Researcher: The target is an aminopeptidase from Gammaproteobacteria, possibly just one domain of it.

Target sequence: MGVSQPAKFGEDWSDERVRGYLDRQPPAGDNADFHVLYTAYKHMRADDFARFLGYFLEAGRDIEARNADGQRLRDVIASHPQSAAFVQLLDDTAA

Starting minibinder: QEEEELSEEEKEYIQKKIELYRKFERLEDKFTELLRKMPNGSEEAEELRYRASEFYQEFDEIYDEDIPFEVLKAKIEEVEAEYMELIRLLEELA

Backbone model:
């Protein structure tokens, strides 16, 4: 008895926290759907992002949304080191 | 009867707010680049990522306030200073 185990605590984000990212507001002129996608990508683990994408699509949001440079999130993060899991999630969801 | 024209001062205010947003966005991009370079997750890195998300929420709330630009700028600069500390801490973990 008394082995210190990380039972089910390690904090995956709650559904409420993940879902709340849908409400983030962009600066004037930016695409709202792109903003929310990018903000989630910047702050989430891939597992949380996968759940976020489910909520994002459930809300009717556009995974192909583009920033002011005409880039989708997938295009932006393709150059980021070690973003492969996120790219895969975006590709699987868009398919 | 000048109901819809933005004054030159109002146009400048909006432009300056966008520039403040882009400055904060560059900090977030820097943090994210560093985070995505780490070979494995760690409890320390996850703590910093979580804290970064809270500072962004604070930034976002301040950014939407209808207040004079110099007050807005000062409040945002305080958040930026905290965010730069997160970047420094993440660099130590990397």
């Amino acid at each position: 008895m008394g082995v210190s185990q990380p039972a089910k605590f390690g904090e995956d984000w709650s559904d409420e926290r993940v879902r709340g990212y849908l409400d983030r507001q962009p600066p004037a002129g930016d695409n709202a759907d792109f903003h929310v996608l990018y903000t989630a990508y910047k702050h989430m683990r891939a597992d949380d992002f996968a759940r976020f994408l489910g909520y994002f699509l459930e809300a009717g949001r556009d995974i192909e949304a583009r920033n002011a440079d005409g880039q989708r999130l997938r295009d932006v993060i393709a150059s980021h080191p070690q973003s492969a899991a996120f790219v895969q999630l975006l590709d699987d969801t868009a398919a | 009867q000048e109901e819809e024209e933005l004054s030159e001062e109002e146009k400048e205010y909006i432009q300056k707010k966008i520039e403040l947003y882009r400055k904060f966005e560059r900090l977030e991009d820097k943090f994210t680049e560093l985070l995505r370079k780490m070979p494995n997750g760690s409890e320390e890195a996850e703590e910093l990522r979580y804290r970064a998300s809270e500072f962004y929420q604070e930034f976002d709330e301040i950014y939407d306030e209808d207040i004079p630009f110099e007050v807005l700028k000062a409040k945002i600069e305080e958040v930026e200073a905290e965010y730069m500390e997160l970047i420094r801490l993440l660099e130590e973990l990397a």

Modeller: All structures and outcomes here come from computation, not from experiment.

Researcher: The first trial makes Arg36Asn, Pro39Tyr and Tyr63Phe in the binder. Arg36 hydrogen-bonds to the backbone of target Tyr41 and rests against Tyr41 and Phe86; the other two only graze the target.

Modeller: The predicted effect is negative. The binder shifts, with Asn36 bonding to target His80, the Tyr39 backbone bonding to target Gln82, and Phe63 making no lasting contact. Asparagine may be too short to replace arginine, though three changes share the result.

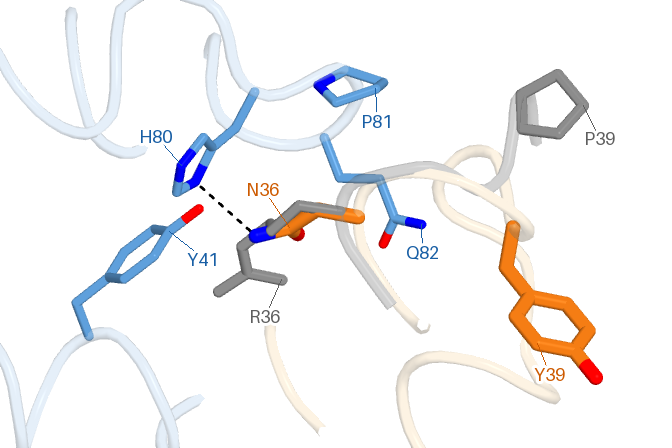
Arg36Asn and Pro39Tyr near target Tyr41, His80 and Gln82, with the old binder overlaid on the new pose (old side chains gray, new orange, target blue). Only one of the repeated predictions is pictured each time, with dashes for its possible hydrogen bonds; the text counts only contacts that most of the models share.

Researcher: What about Met38Leu, Pro39Asn and Tyr50Ala? The first two, in the binder's loop, brush target Gln82, while Tyr50 packs against and hydrogen-bonds to target Arg17.

Modeller: Predicted binding is about the same, so the starting design remains the running best. Ala50 touches target Phe9, and the new loop residues make little contact. The bond from Tyr50 to target Arg17 seems dispensable here.

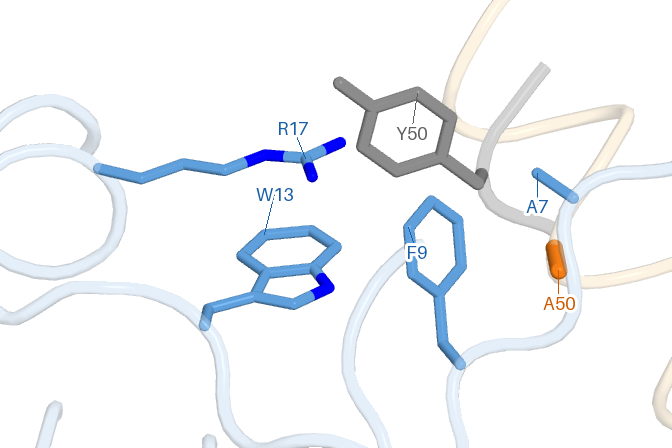
Tyr50Ala with target Phe9, Trp13 and Arg17.

Researcher: Next are Glu46Ala, Arg49Phe and Glu54Lys, on the binder's second helix. Glu46 forms a salt bridge with target Arg45, Arg49 bonds to the backbone of target His43, and Glu54 skims target Arg17.

Modeller: This scores below the running best. Ala46 meets target Phe9, Phe49 meets target Met44, and Lys54 finds no steady partner. Those nonpolar contacts probably fail to repay the lost salt bridge and hydrogen bond.

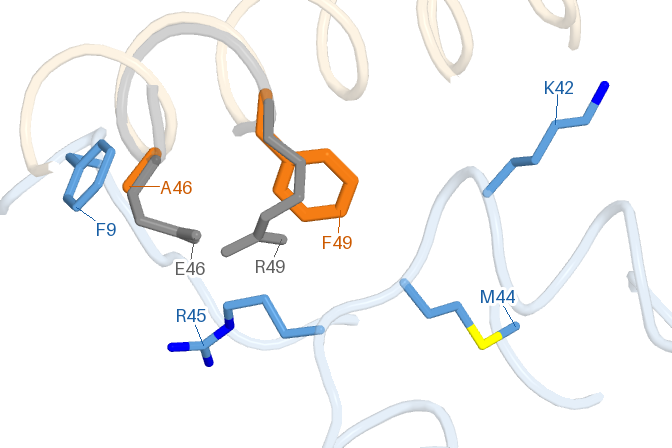
Glu46Ala and Arg49Phe near target Phe9, Met44 and Arg45, with the old binder overlaid on the new pose.

Researcher: And Gln57Glu alone? This glutamine, further along the second helix, lies against target Arg24.

Modeller: The design is predicted to bind much more tightly and becomes the running best. Glu57 forms a salt bridge with target Arg17, and both packs against and hydrogen-bonds to target Tyr21. Glutamate is nearly the same shape as glutamine, so the likely gain is its negative charge in an arginine-rich patch.

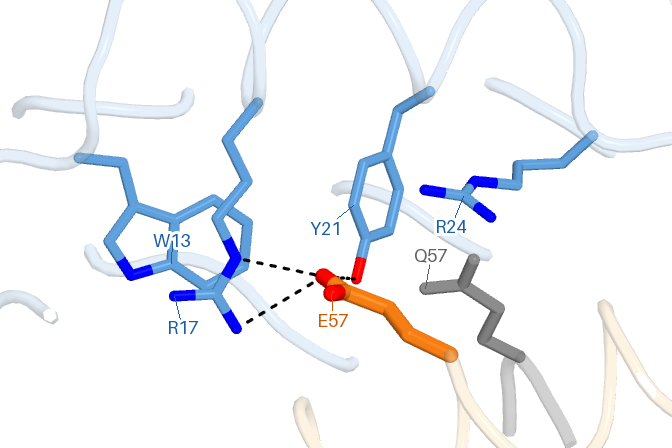
Gln57Glu with target Arg17, Tyr21 and Raised Arg24.

Researcher: Suppose we then make Glu57Met, replacing the partner of target Arg17 and Tyr21.

Modeller: Predicted binding is far weaker. Met57 lies against target Tyr21 and Arg24, but offers neither the salt bridge nor the hydrogen bond. Filling the space is apparently not enough.

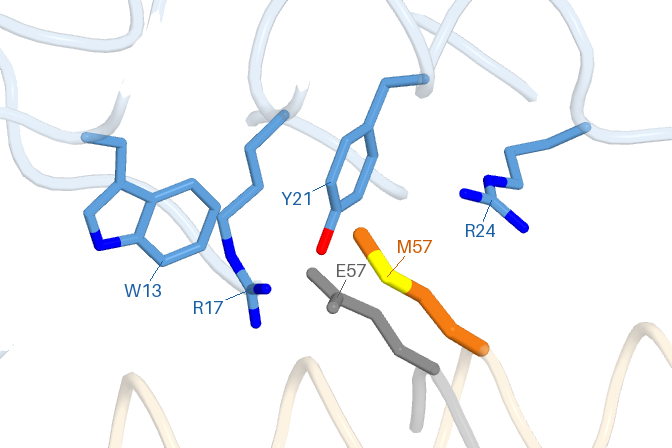
Glu57Met with target Arg17, Tyr21 and Arg24.

Researcher: How about Tyr50Arg, Ala52Gly and Glu57Phe? Tyr50 now touches target Phe9, Trp13 and Arg17, Ala52 grazes target His43, and Glu57 pairs with target Arg17.

Modeller: The calculation disfavors them. Arg50 reaches target Pro6 and bonds to target Arg17 through its own backbone, Gly52 loses contact, and Phe57 covers target Gly20, Tyr21 and Arg24. The missing salt bridge is a plausible cause, and glycine may also loosen the helix.

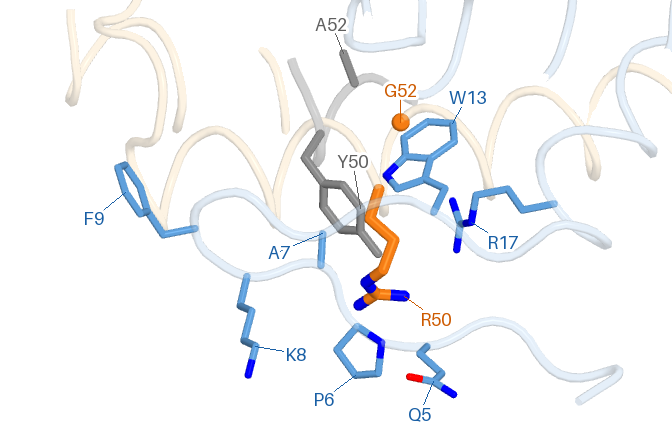
Tyr50Arg and Ala52Gly with target Pro6, Phe9, Trp13 and Arg17.

Researcher: What does Glu46Val do? In the running best, Glu46 rests against target Phe9 and Arg45.

Modeller: Its predicted effect is strongly negative. Val46 keeps only the Phe9 contact, and binder Arg36 loses its bonds to the backbone of target Met44 and Gln82. A long acidic side chain probably suits the neighborhood of Arg45 better than a short, branched one, which is also less comfortable in a helix.

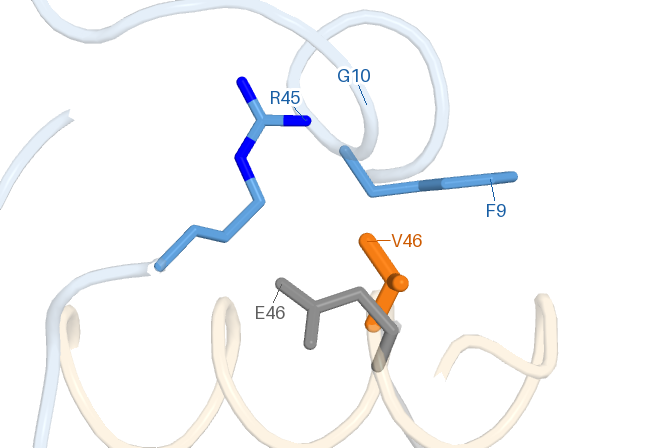
Glu46Val with target Phe9 and Arg45.

Researcher: Consider Arg36Lys, Arg49Pro and Glu57Phe. Arg36, near the end of the first helix, spans target Tyr41, Met44, His80, Gln82 and Phe86. Arg49 touches target His43 and Met44, and Glu57 holds target Arg17 and Tyr21.

Modeller: That design scores far below the running best. Lys36 touches only target Pro81, Phe57 only target Arg24, and Pro49 nothing consistently. Three polar anchors go at once, and proline may distort the helix, so no single change can be blamed.

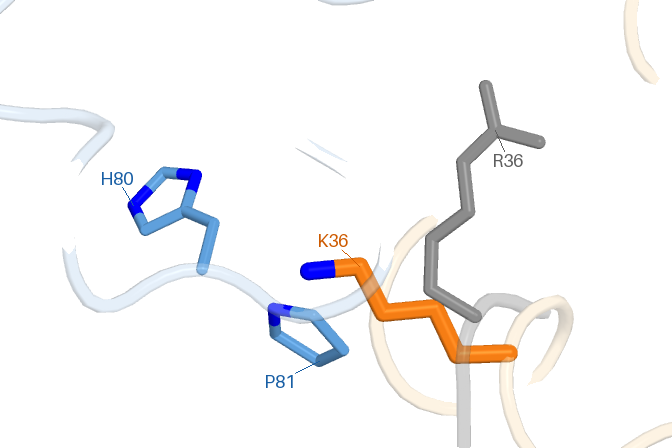
Arg36Lys near target His80 and Pro81, with the old binder overlaid on the new pose.

Researcher: What if Glu57Trp alone replaces the glutamate that bonds to target Arg17 and Tyr21?

Modeller: It is predicted to bind more weakly. Trp57 spreads over target Gly20, Tyr21 and Arg24 and still hydrogen-bonds to Tyr21. That may explain why it costs less than methionine did, but it cannot supply the charge for Arg17.

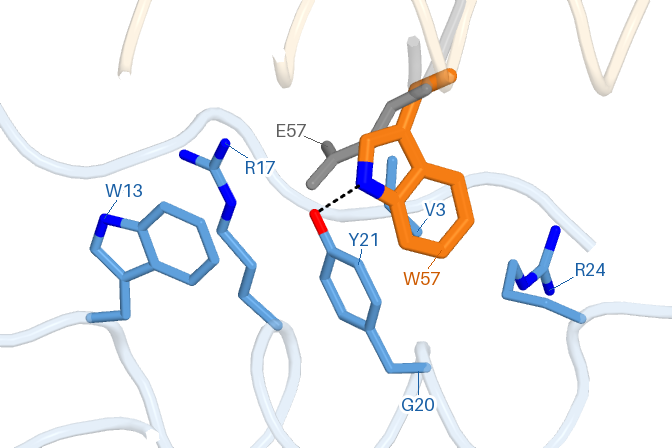
Glu57Trp with target Arg17, Gly20, Tyr21 and Arg24.

Researcher: And Arg36Tyr? The arginine bonds to the backbone of target Tyr41, Met44 and Gln82, and nestles among target Tyr41, His80, Gln82 and Phe86.

Modeller: The change is disfavored by the calculation. Tyr36 preserves nearly all of that, apart from the Met44 bond, while binder Thr32, Arg49 and Tyr50 each lose some packing. Such modest differences do not clearly explain the result.

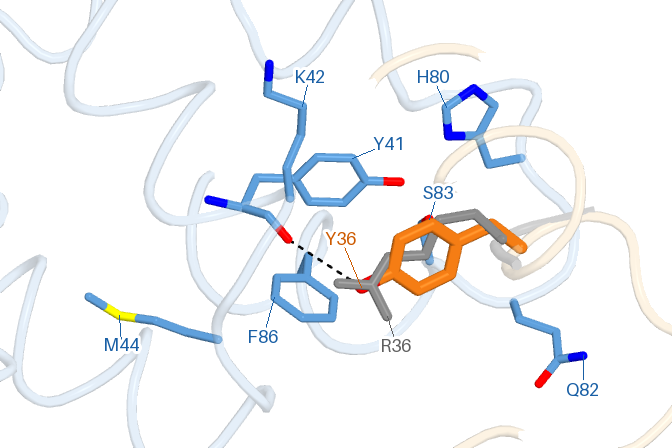
Arg36Tyr with target Tyr41, Met44, His80, Gln82 and Phe86.

Researcher: Now take Leu35Tyr, Glu43Lys and Tyr56Thr. Leu35 brushes target Gln82, Glu43 touches target Phe9, and Tyr56 sits among target Tyr21, Arg24, Thr39 and His43.

Modeller: Predicted binding is much weaker. Tyr35 gains packing and a backbone bond with target Gln82, but Lys43 loses contact, and Thr56 reaches only target His43, to which it hydrogen-bonds. Removing the broadly packed ring at binder position 56 may be costly, although this trial does not isolate it.

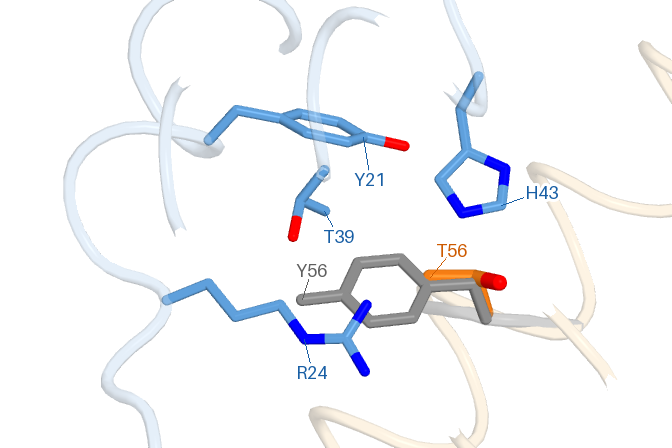
Tyr56Thr with target Tyr21, Arg24, Thr39 and His43.

Researcher: What about Glu46Leu, Glu47Met and Tyr56His? Both glutamates touch target Phe9, Glu46 also meets target Arg45, and Tyr56 occupies that same site beside target His43.

Modeller: The predicted effect is negative. Leu46 only skims target Phe9, Met47 packs against it, and His56, like threonine, contacts only target His43. Either the smaller ring or the loss of Glu46 could be responsible.

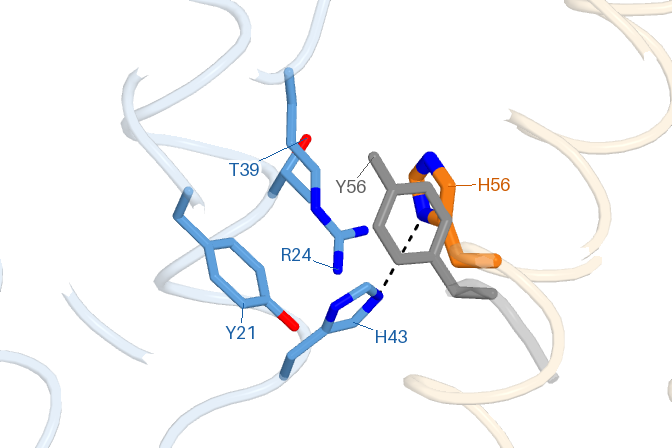
Tyr56His with target Tyr21, Arg24, Thr39 and His43.

Researcher: Then come Lys37Ser, Glu47Lys and Ser53Thr. Lys37 grazes target Pro81, and Glu47 touches target Phe9. Ser53 lies against target Trp13 and His43 and bonds to target Arg17.

Modeller: This set is favored by the calculation, and all three changes join Glu57 in the running best. Thr53 keeps the packing but now hydrogen-bonds to both the side chain and backbone of target His43. Ser37 remains marginal, Lys47 still touches target Phe9, and binder Glu33 gains a bond to target His80. Threonine's extra methyl may help position its hydroxyl, but the credit belongs to the group.

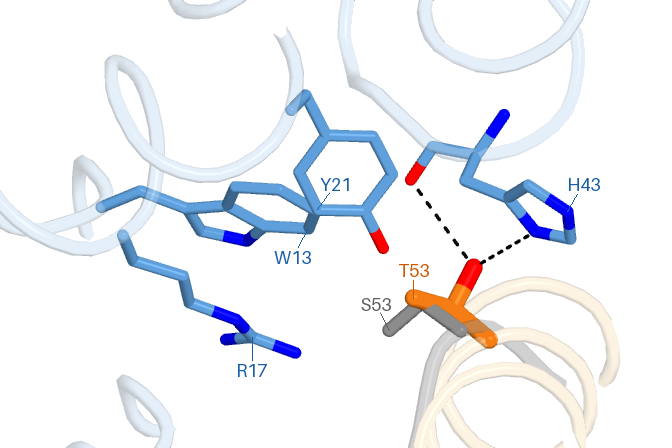
Ser53Thr with target Trp13, Arg17 and His43.

Researcher: From there, what of Ile18Thr, Arg36Phe and Arg49Trp? Ile18 touches target Pro27, Arg36 sits by target Tyr41, His80, Gln82 and Phe86, and Arg49 bonds to the backbone of target His43.

Modeller: The design scores about level with the running best, which stays. Thr18 still touches target Pro27. Phe36 loses the bond to target Tyr41 but keeps the packing and adds target Ser83. Trp49 lies along target Lys42 through Arg45, bonding to the Lys42 backbone. Added packing may offset the lost hydrogen bonds, including one from binder Thr53.

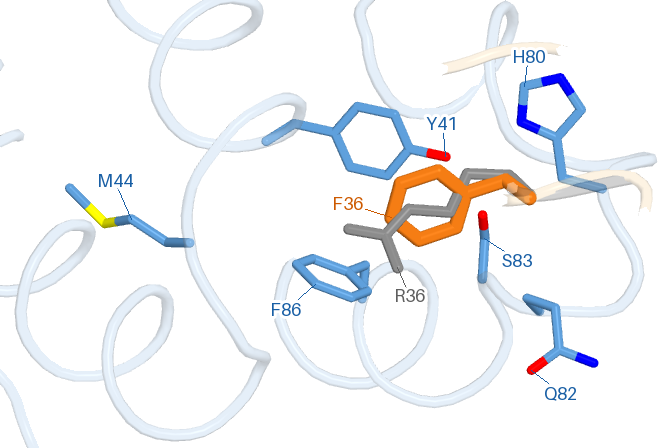
Arg36Phe with target Tyr41, His80, Gln82, Ser83 and Phe86.

Researcher: How do Glu28Asp, Ser37His and Glu57Met fare? Glu28 bonds to target Lys42 and His43, Ser37 brushes target His80 and Pro81, and Glu57 engages target Arg17 and Tyr21.

Modeller: They are predicted to bind more weakly as a set. Asp28 retains both polar links, His37 rests on target Pro81, and Met57 merely packs against target Arg17. Since Glu57Met was disfavored alone, the lost salt bridge is the likeliest cause.

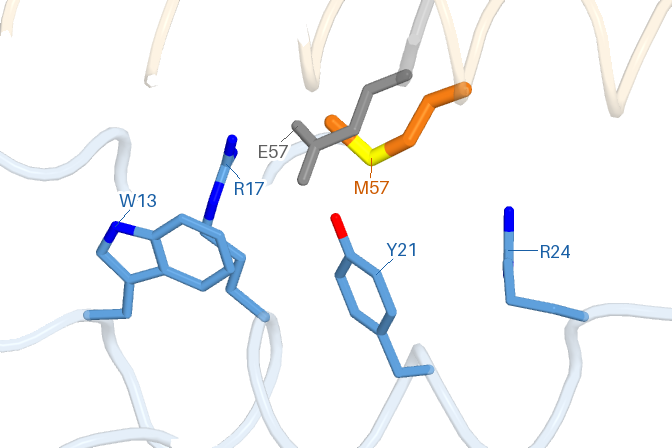
Glu57Met with target Trp13, Arg17, Tyr21 and Arg24.

Researcher: And Asp60Trp? This aspartate on the second helix forms a salt bridge with target Arg24.

Modeller: The predicted effect is roughly neutral, so it is not kept. Trp60 packs against target Arg24, and binder Tyr56 now hydrogen-bonds to that arginine. An aromatic face can pair well with arginine, which may compensate for the lost charge.

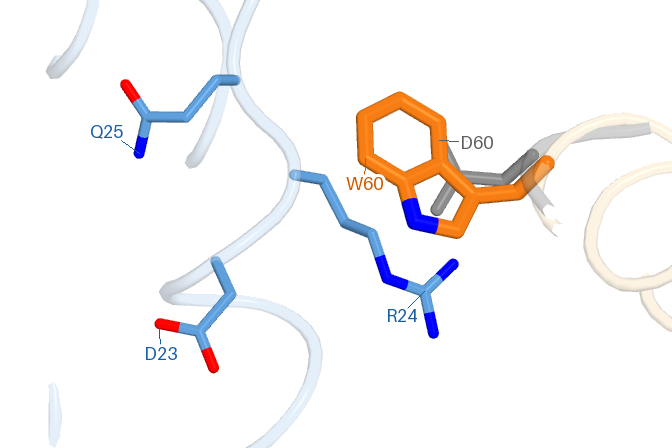
Asp60Trp with target Asp23, Arg24 and Gln25.

Researcher: What happens with Arg22Leu, Arg36Glu and Asp60Tyr? Arg22 touches target Pro27 and pairs with target Asp30, Arg36 fills the site by target Tyr41 and Phe86, and Asp60 pairs with target Arg24.

Modeller: The result scores below the running best. Leu22 hardly reaches target Pro27. Glu36 bonds to target Tyr41 and His80 but packs only against His80. Tyr60 rests on target Arg24 and bonds to the backbone of target Asp23 and Gln25. As tryptophan was tolerated at binder position 60, the other two changes are the likelier culprits.

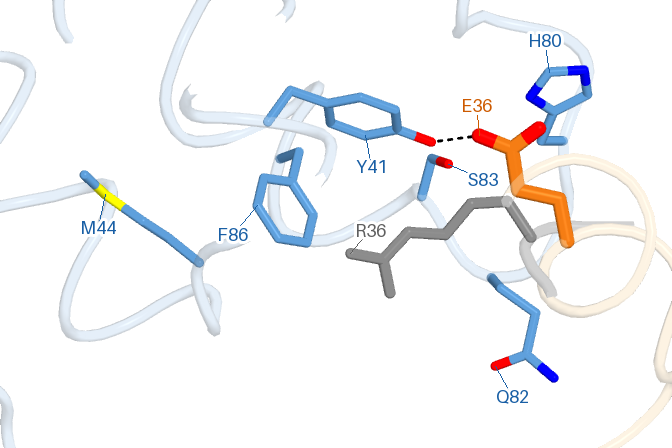
Arg36Glu with target Tyr41, His80, Gln82 and Phe86.

Researcher: Which design is best overall?

Modeller: The one carrying Lys37Ser, Glu47Lys, Ser53Thr and Gln57Glu. It is predicted to bind much more tightly than the start, and its modelled interface is confident.

Final sequence: QEEEELSEEEKEYIQKKIELYRKFERLEDKFTELLRSMPNGSEEAEKLRYRATEFYEEFDEIYDEDIPFEVLKAKIEEVEAEYMELIRLLEELA

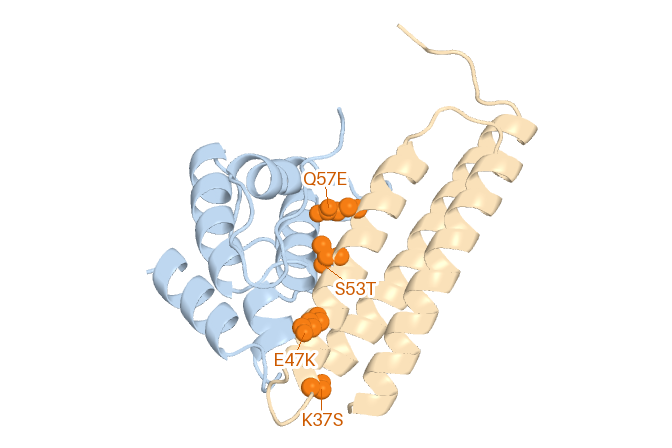
The whole final complex, target pale blue and binder pale orange, with side chains that differ from the start as orange spheres.

Researcher: What does this target want from a binder?

Modeller: The predictions most clearly favor glutamate at binder position 57, facing target Arg17 and Tyr21. They also favor Glu46 near target Phe9 and Arg45, and Arg36 reaching target Tyr41, His80, Gln82 and Phe86, although phenylalanine there is tolerated in one combination.

With less certainty, since the evidence comes from grouped changes, they favor a large ring like binder Tyr56 between target Tyr21 and His43, and a small hydroxyl side chain like binder Thr53 against target Trp13 and His43. The modelled interface also pairs binder Glu28 and Asp29 with target Lys42, and binder Arg22 with target Asp30. Binder position 60 accepts either aspartate or tryptophan beside target Arg24.

The calculations argue against uncharged residues at binder position 57, valine at 46 and tyrosine at 36, and more tentatively against smaller side chains at 36 or 56. Swapping a charged contact for hydrophobic bulk at best breaks even in these predictions.